# Fitting a nanobody to CaiE

How does a binder grip a surface where charged side chains, greasy ones and bare backbone lie side by side? This site on the carnitine operon protein CaiE from Sedimentisphaera has all three. Its glutamates and lysine are costly to pull out of water without a partner, its isoleucine and tyrosine offer surface to bury, and its loops present peptide groups that need well-aimed hydrogen bonds.

The target sequence is: MIHKGPYGREPEIAQSAFVHPSAVIIGNVKIGENVFVGPNASLRADESQSTITVGNNSNIQDNVVMHCLENSSVDVGENCTLGHNVILHAPCKTGTHCSIGFGSILFNCTVGSKVVIKHNCSIDNIEIGSNNLVDSGMIIGGEKDIYKIRELDVKNREFAEDVLKCCLDLAKRYKKIEAEIQSKYQ

The starting nanobody is: QVQLQESGGGLVQAGGSLRLSCAASGNTYSIYYTGWYRQAPGKEREFVASIRSDGSTDYADSVKGRFTISRDNAKNTVYLQMNSLKPEDTAVYYCAVLLRSGSGDRPGYVYWGQGTQVTVSS

Computed backbone of the complex, before any changes:
Amino acid sequence: MIHKGPYGREPEIAQSAFVHPSAVIIGNVKIGENVFVGPNASLRADESQSTITVGNNSNIQDNVVMHCLENSSVDVGENCTLGHNVILHAPCKTGTHCSIGFGSILFNCTVGSKVVIKHNCSIDNIEIGSNNLVDSGMIIGGEKDIYKIRELDVKNREFAEDVLKCCLDLAKRYKKIEAEIQSKYQ
Amino acid sequence: QVQLQESGGGLVQAGGSLRLSCAASGNTYSIYYTGWYRQAPGKEREFVASIRSDGSTDYADSVKGRFTISRDNAKNTVYLQMNSLKPEDTAVYYCAVLLRSGSGDRPGYVYWGQGTQVTVSS
């Protein structure tokens, strides 16, 4: 379900993007080219002066939630993977080629490019630079927790890129059958 | 790039004092946070003290009132004055810096020193 928010802002969705019919996109949300928005995802920029942007080739998996406060944004760069049940709440920004694992929560933070955040992390009140890894289950609440951030290794980087490639291919396949999916949904 | 050199560690009796130094070189103008961390054998690394570019400081509860962090901008050096040292302060002490966002893919990049050993004997 795709509709304008209560402040009159409409979603802007690139023609090549695939949005599953069960996903909800409300308000000032900009979806780039070749993006995949999976089942039951909820992207809602419905407060005053709020914005959500998803860069080209990124994939937003099942049950991902994005929401903004007034005068804030969630910005997801190009070529990112947001795994199942990820929560991004503004203010929140990622660079490019990031991978965010299942159930992780990002709030009041900025992450650079080529950052891998594994599963069930809580990232708050920090800036995480490019080419870093956060292992599963970490709680990072500010600069005093920077010792929990380690350098991204080759195996994790390659795995994240392989997943991205697979998700891009899958998004294109979904796009080819979009009309059939939409006709069966309702 | 930023390089960090810690110094000032050593062996000291309980109740004594040491001053650790973290000298930064390279592209230091974008440093906005310098922190001291420590790791005792068999324990996780933990936060000790920090100073931001605006001069604000923070301390772990276990060291508050005994440790003082300070900065000499002319030397690009941050100091940790450690007073009333206890055996439980024994650890390798690491300094770390964070760089300001401003350009490229390096915002929030953490640079670590190699560490300096502090041993407090009872």
């Amino acid at each position: 379900m795709i509709h304008k928010g209560p402040y009159g802002r409409e979603p802007e969705i690139a023609q090549s993007a695939f949005v599953h019919p069960s996903a909800v996109i409300i308000g000032n949300v900009k979806i780039g080219e070749n993006v995949f928005v999976g089942p039951n995802a909820s992207l809602r920029a419905d407060e005053s002066q709020s914005t959500i942007t998803v860069g080209n080739n990124s994939n937003i998996q099942d049950n991902v939630v994005m929401h903004c406060l007034e005068n804030s944004s969630v910005d997801v760069g190009e070529n990112c993977t947001l795994g199942h049940n990820v929560i991004l709440h503004a203010p929140c920004k990622t660079g490019t080629h990031c991978s965010i694992g299942f159930g992780s929560i990002l709030f009041n933070c900025t992450v650079g490019s080529k950052v891998v955040i594994k599963h069930n992390c809580s990232i708050d009140n920090i800036e995480i630079g490019s080419n870093n890894l956060v292992d599963s289950g970490m709680i990072i609440g500010g600069e005093k927790d920077i010792y929990k951030i380690r350098e991204l290794d080759v195996k994790n980087r390659e795995f994240a890129e392989d997943v991205l490639k697979c998700c891009l291919d899958l998004a294109k396949r979904y796009k080819k059958i979009e009309a059939e999916i939409q006709s069966k949904y309702q | 790039q930023v390089q960090l050199q810690e110094s000032g560690g050593g062996l000291v009796q309980a109740g004594g004092s040491l001053r650790l130094s973290c000298a930064a070189s390279g592209n230091t103008y974008s440093i906005y946070y310098t922190g001291w961390y420590r790791q005792a054998p068999g324990k996780e690394r933990e936060f000790v003290a920090s100073i931001r570019s605006d001069g604000s400081t923070d301390y772990a509860d276990s060291v508050k009132g005994r440790f003082t962090i300070s900065r000499d901008n002319a030397k690009n050096t941050v100091y940790l004055q450690m007073n009333s040292l206890k055996p439980e302060d024994t650890a390798v002490y690491y300094c770390a810096v964070l760089l300001r966002s401003g350009s490229g893919d390096r915002p929030g990049y953490v640079y670590w020193g190699q560490g300096t050993q502090v041993t407090v004997s009872s």

All structures and outcomes here are computed, with each change judged from a predicted interface and nothing measured. Each mutant is made from the best design so far, called the parent. Numbering runs sequentially along each chain and follows no antibody scheme. Changes are always in the binder, and the target's residues are marked as such.

## 1. L99V

Leu99, in the binder's CDR3 loop, has no lasting contact with the target. With valine in its place, the prediction comes out level and the parent stays. Val99 finds no partner either, which probably explains why the shorter side chain matters so little.

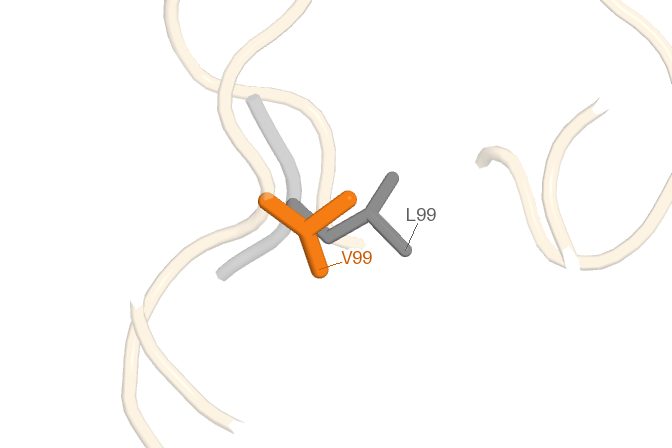
The L99V change, with the old side chain gray and the new one orange; target residues, blue in these close-ups, are too distant to appear here. Throughout, dashed lines are the polar contacts of just the one model drawn; a bond that most other predictions lack is treated as absent in the text.

## 2. S101Y

Ser101 in CDR3 forms a hydrogen bond with the target's Glu127. The tyrosine mutant comes out behind in the prediction and is dropped. Tyr101 loses that bond and settles on nothing else. Both residues carry a hydroxyl, but tyrosine holds it much farther from the backbone, probably too far to meet the same carboxylate.

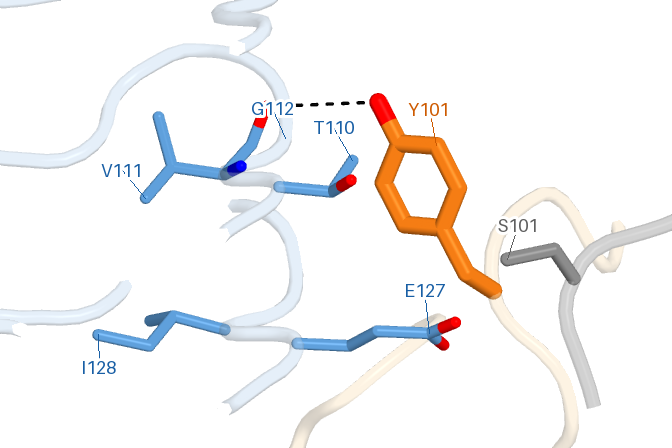
S101Y beside target residues Thr110, Val111, Gly112, Glu127 and Ile128.

## 3. Y29S, L99V and R106N

Tyr29 sits in CDR1, and Leu99 and Arg106 in CDR3. None holds on to the target. The prediction puts this mutant ahead, and it becomes the parent with all three changes.

Ser29 and Val99 remain without partners, while Asn106 just brushes the target's Ser130. A small neutral amide may suit this target loop better than a long cation, but so light a contact hardly explains the gain, and no single change can take the credit.

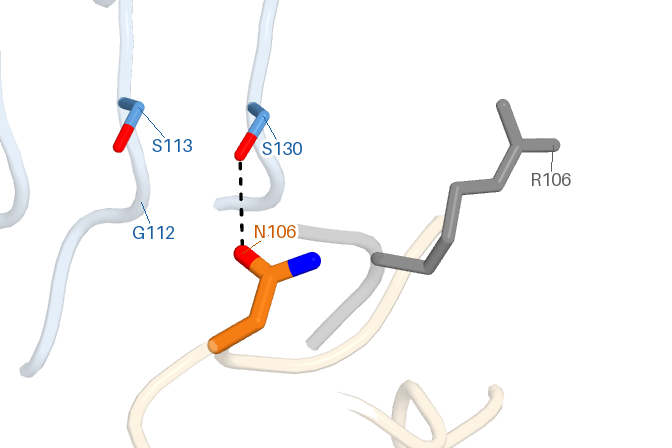
R106N near target residues Gly112, Ser113 and Ser130, with the old binder laid onto the new pose.

## 4. Y33N, Y109G and V110M

Tyr33 in CDR1 lies against the target's Glu143. In CDR3, Tyr109 rests on the target's Gly129 and Val110 on the target's Ile146. This mutant falls far behind, so the parent is kept.

The prediction can no longer place the binder reliably, leaving no new contacts to read. Removing two aromatic rings from the interface is a plausible cause, although the longer methionine could also contribute.

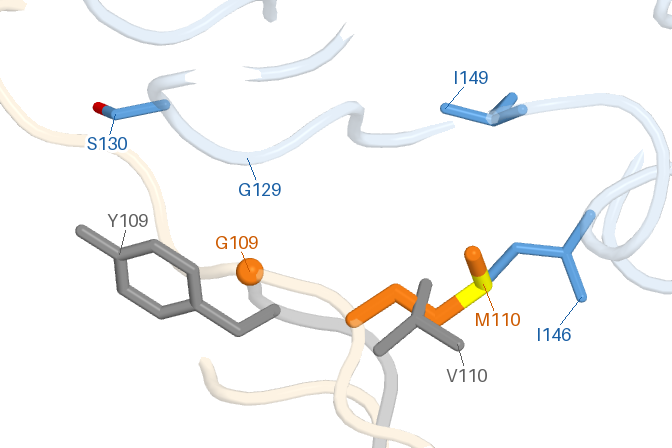
Y109G and V110M with target residues Gly129, Ser130, Ile146 and Ile149.

## 5. Y32S

Tyr32 in CDR1 grazes the target's Glu127 and Glu143. Serine comes out behind in the prediction and is not kept.

Ser32 keeps only the faint touch on target Glu143. Elsewhere, binder Tyr37 gains a hydrogen bond to the backbone of target Lys144, while binder Leu98 comes away from target Ile146. The ring at position 32 may therefore help set how neighboring residues meet the target.

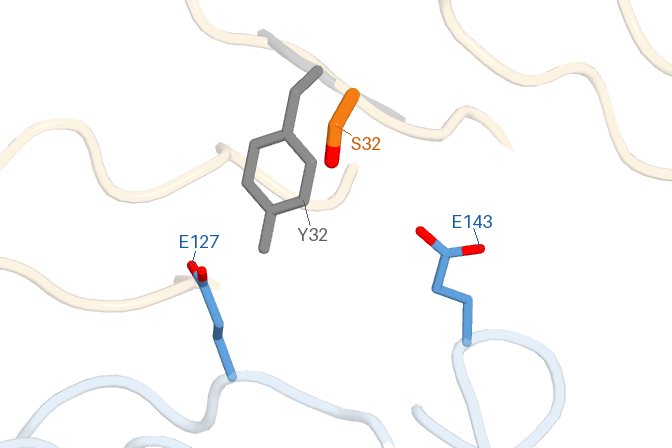
Y32S with the target's Glu127 and Glu143.

## 6. D58S, N106R and G108A

Asp58 in CDR2 forms a salt bridge with the target's Lys144. In CDR3, Asn106 brushes the target's Ser130, and Gly108 has no stable contact in this parent. Together the changes come out behind, and the parent stands.

Neither Ser58 nor Arg106 keeps a contact. The backbone of Ala108 hydrogen-bonds to that of target Gly129, and binder Asp105 gains a salt bridge with target Lys93. The losses apparently outweigh these gains, but this mutant cannot show which change is responsible.

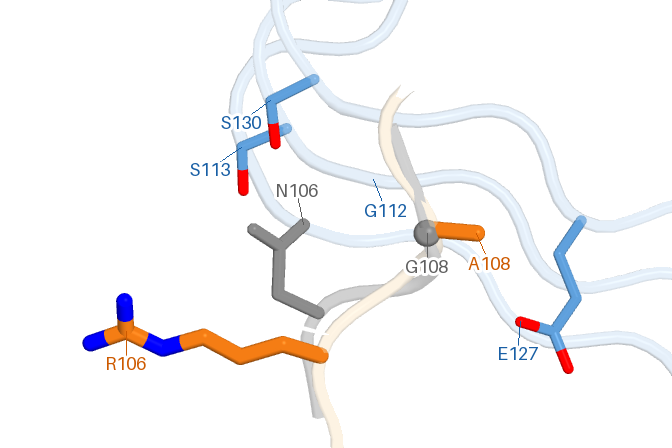
G108A and N106R near target residues Gly112, Ser113, Glu127 and Ser130.

## 7. Y33W, R100D and Y109V

Tyr33 covers the target's Glu143, Arg100 in CDR3 lightly touches the target's Glu127, and Tyr109 leans on the target's Gly129. In the prediction the mutant lands far behind, and it is discarded.

No dependable pose emerges. Tryptophan may be too bulky, aspartate may be repelled by the nearby glutamate, or valine may be too small to replace a ring. These possibilities cannot be separated here.

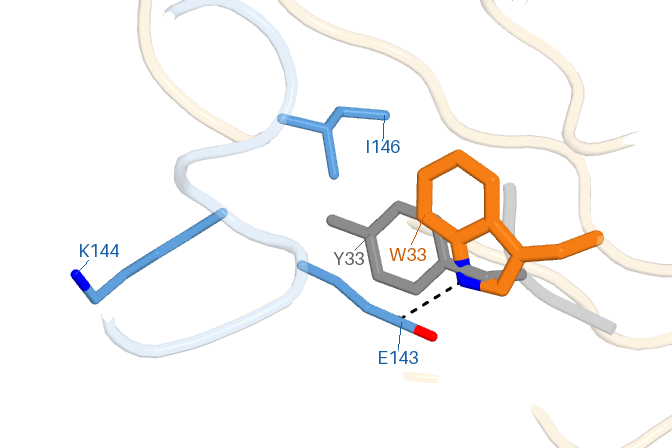
Y33W with target residues Glu143, Lys144 and Ile146.

## 8. Y33E

Here Tyr33, which lies against the target's Glu143, changes alone. Glutamate comes out far behind, and the parent keeps its tyrosine.

The binder's placement becomes uncertain, and this time one change is enough. A tyrosine ring can cover the methylene groups of a glutamate without bringing a charge, and losing that fit is the likely problem. Repulsion between the two carboxylates could add to it.

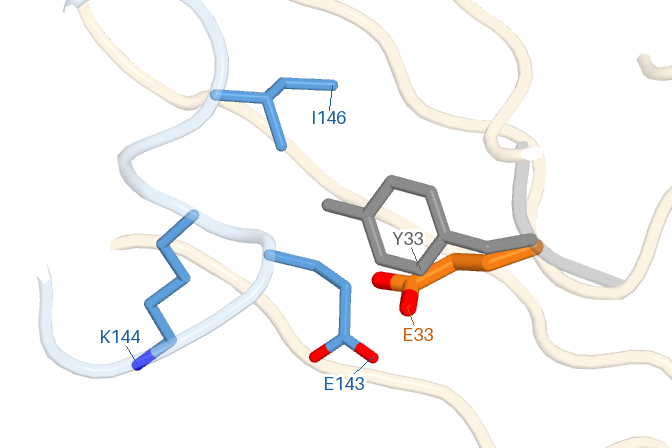
Y33E laid onto the parent's pose, beside target residues Glu143, Lys144 and Ile146.

## 9. G108A

Gly108 in CDR3 has no regular partner in the parent. With alanine there, the design comes out ahead in the prediction and becomes the new parent.

Ala108 only skims the target's Glu127 and Gly129, but binder Asn106 now nestles against target Gly129 and Ser130 and hydrogen-bonds to the latter's backbone. In exchange, binder Asp58 loses its salt bridge with target Lys144, and binder Tyr109 and Val110 lose their close fit on target Gly129 and Ile146, respectively. Alanine allows fewer backbone shapes than glycine, so it may steady a loop conformation that presents Asn106 well. The result also suggests that mutant 6 suffered from D58S, N106R or the combination.

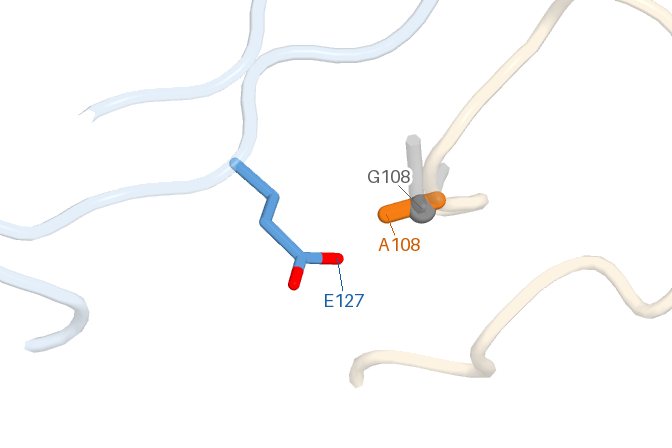
G108A next to the target's Glu127.

## 10. Y33G

This change removes the Tyr33 side chain that rests on the target's Glu143. The prediction leaves the mutant far behind, and it is set aside.

Again the binder has no trustworthy position. Glycine brings no charge, so repulsion cannot be the whole story at position 33. What this mutant shares with Y33E is the missing ring, which points to its packing as the important feature.

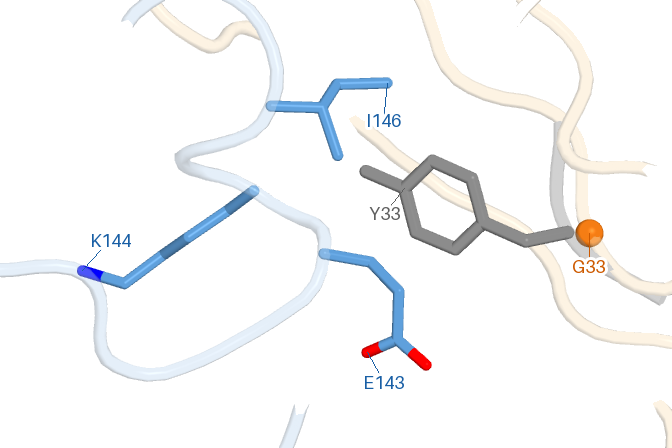
Y33G laid onto the parent's pose, with target residues Glu143, Lys144 and Ile146.

## 11. R52K

Arg52 in CDR2 makes a salt bridge with the target's Glu143. Lysine moves the design ahead in the prediction and is carried forward.

Lys52 makes the same salt bridge, so the contacts do not explain the gain. Perhaps its compact ammonium group fits more easily than a broad guanidinium around a glutamate that binder Tyr33 also touches.

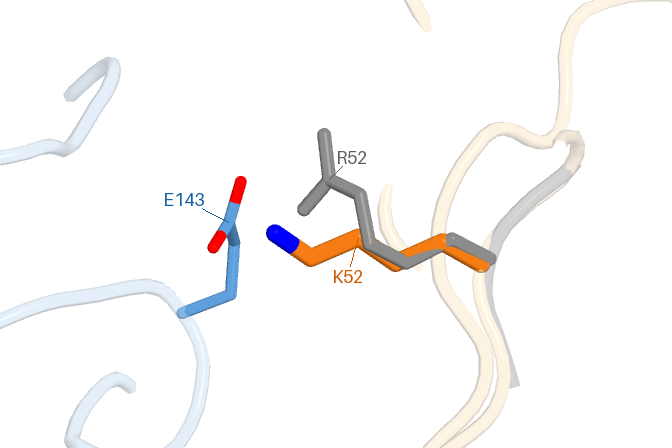
R52K with the target's Glu143.

## 12. T57I, N106R and V110P

Thr57 in CDR2 has no lasting target contact. Asn106 fits against target Gly129 and Ser130, bonding to the serine's backbone, and Val110 just reaches target Ile146. The mutant comes out far behind and is not kept.

Ile57 has no partner, and Arg106 merely grazes target Ser130. Binder Pro107 also lifts off target Thr110, Val111 and Gly112. Pro110 does sit against target Ile146, and binder Asp58 regains its salt bridge, but these do not compensate. The likely cause is a disturbed CDR3, whether from the long arginine, the rigid proline or both.

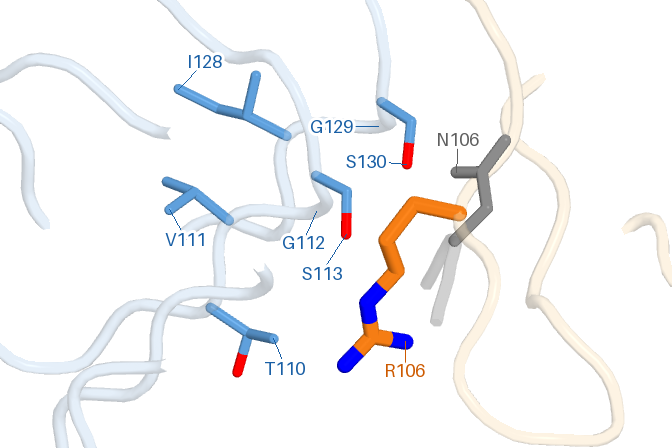
N106R among target residues Thr110 to Ser113 and Ile128 to Ser130.

## 13. S30N, S53R and T57I

Ser30 is in CDR1, and Ser53 and Thr57 are in CDR2. None engages the target consistently. The prediction is about even, so the parent remains. The replacements make no lasting contacts either, suggesting that these positions lie outside the working interface.

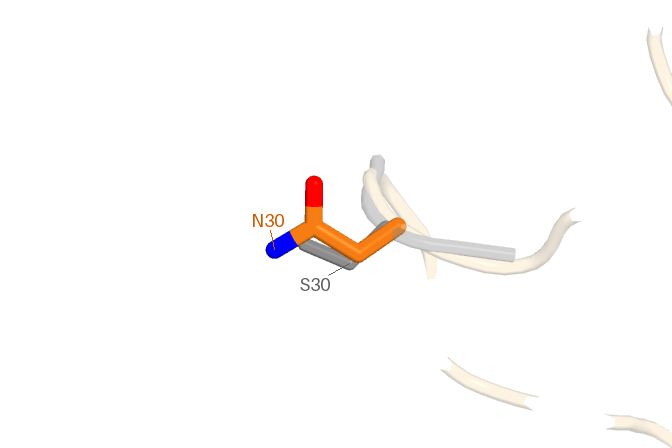
S30N, with no target residue near enough to draw.

## 14. T57I

Thr57, which has no target partner, now changes alone. The mutant comes out level with the parent and is not adopted.

Ile57 stays unengaged, and a new hydrogen bond from the backbone of binder Asp105 to target Ser130 brings no evident benefit. This supports tracing the setback in mutant 12 to its CDR3 changes.

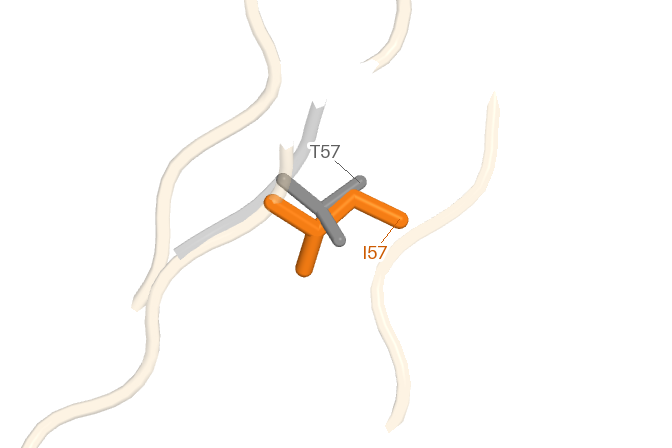
T57I, with no target residue in drawing range.

## 15. S103D

Ser103 lies in CDR3 but makes no persistent contact. Aspartate leaves the prediction essentially unchanged, and the parent stays. Asp103 finds no partner, so its charge probably remains in water.

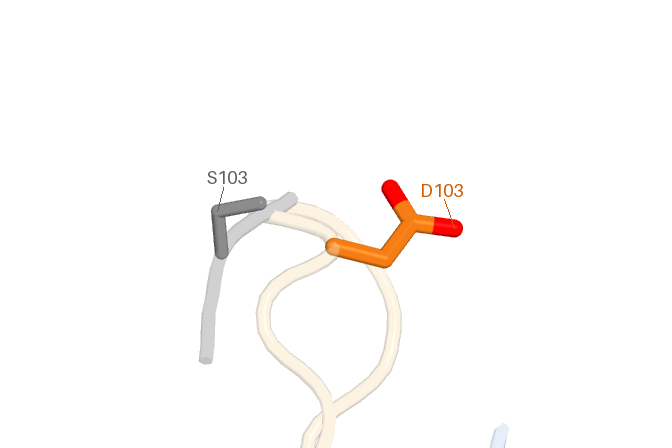
S103D, with no target residue close enough to show.

## 16. S53R

Ser53 follows Lys52 in CDR2 and has no hold on the target. Arginine comes out neither ahead nor behind, and serine is retained. Arg53 forms no stable contact, as in mutant 13. Extra positive charge seems to offer little unless it reaches one of the target's carboxylates.

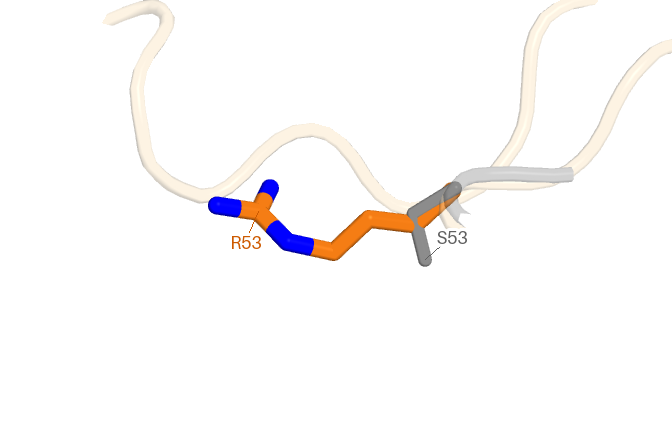
S53R, with the target too far away to be drawn.

## 17. Y33K, N106H and P107N

Tyr33 lies on target Glu143, and Asn106 holds target Gly129 and Ser130. Pro107 in CDR3 sits against target Thr110, Val111, Gly112, Glu127 and Gly129. The prediction places this mutant far behind, and the parent is kept.

No reliable arrangement of the complex remains. Losing Tyr33 could be enough, judging by mutants 8 and 10, so the cost of the two CDR3 changes is unknown.

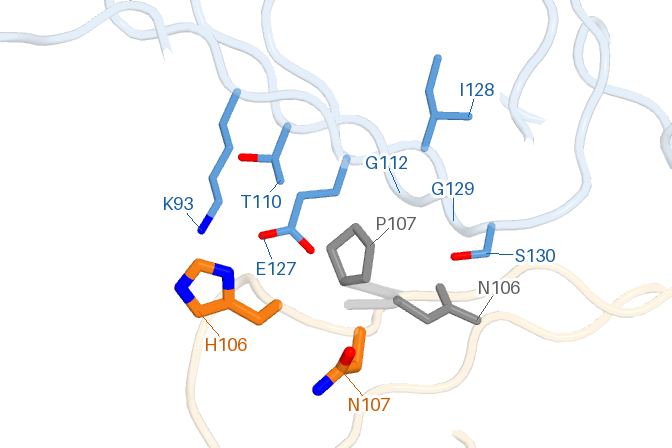
P107N and N106H with target residues including Lys93, Thr110, Gly112, Glu127, Gly129 and Ser130.

## What this target wants

The best design is mutant 11, which carries Y29S, R52K, L99V, R106N and G108A. It comes out far ahead of the starting nanobody, with a confidently predicted interface.

Its sequence is: QVQLQESGGGLVQAGGSLRLSCAASGNTSSIYYTGWYRQAPGKEREFVASIKSDGSTDYADSVKGRFTISRDNAKNTVYLQMNSLKPEDTAVYYCAVLVRSGSGDNPAYVYWGQGTQVTVSS

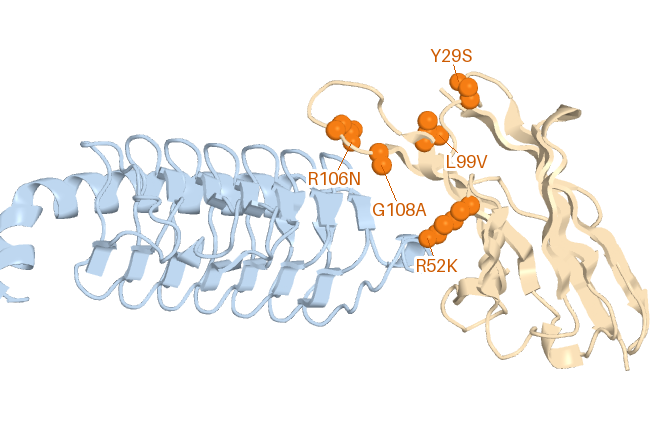
The whole final complex, with the target pale blue, the binder pale orange and the side chains that differ from the start as orange spheres.

Around the target's Glu143, the predictions favor a tyrosine at binder position 33 and a cation at 52, with lysine ahead of arginine. Every mutant that replaces Tyr33 falls far behind.

The target's Lys144, Ile146 and Tyr147 are covered by large binder side chains: Tyr37, Arg45, Phe47 and Trp112 from the framework, and Leu98 from CDR3. Binder Tyr37 also hydrogen-bonds to the backbone of target Glu143 and Lys144. These binder positions are never varied, so the case for them rests on modelled contacts alone.

Near the target's Gly112, Gly129 and Ser130, the predictions favor compact CDR3 residues: asparagine at 106 to bond with the backbone, proline at 107 to lie close against it, and alanine at 108, probably to steady the loop. In the final model, binder Tyr32 also hydrogen-bonds to target Glu127, and binder Asp105 to target Ser113.

The predictions argue against shrinking binder Tyr32 to serine or enlarging Ser101 to tyrosine, and both mutants that restore Arg106 come out behind, though each carries other changes. The substitutions tried at binder positions 30, 53, 57, 99 and 103 make little difference. Above all, the favored designs keep a tyrosine ring on the target's Glu143 and a snug CDR3 against its loops.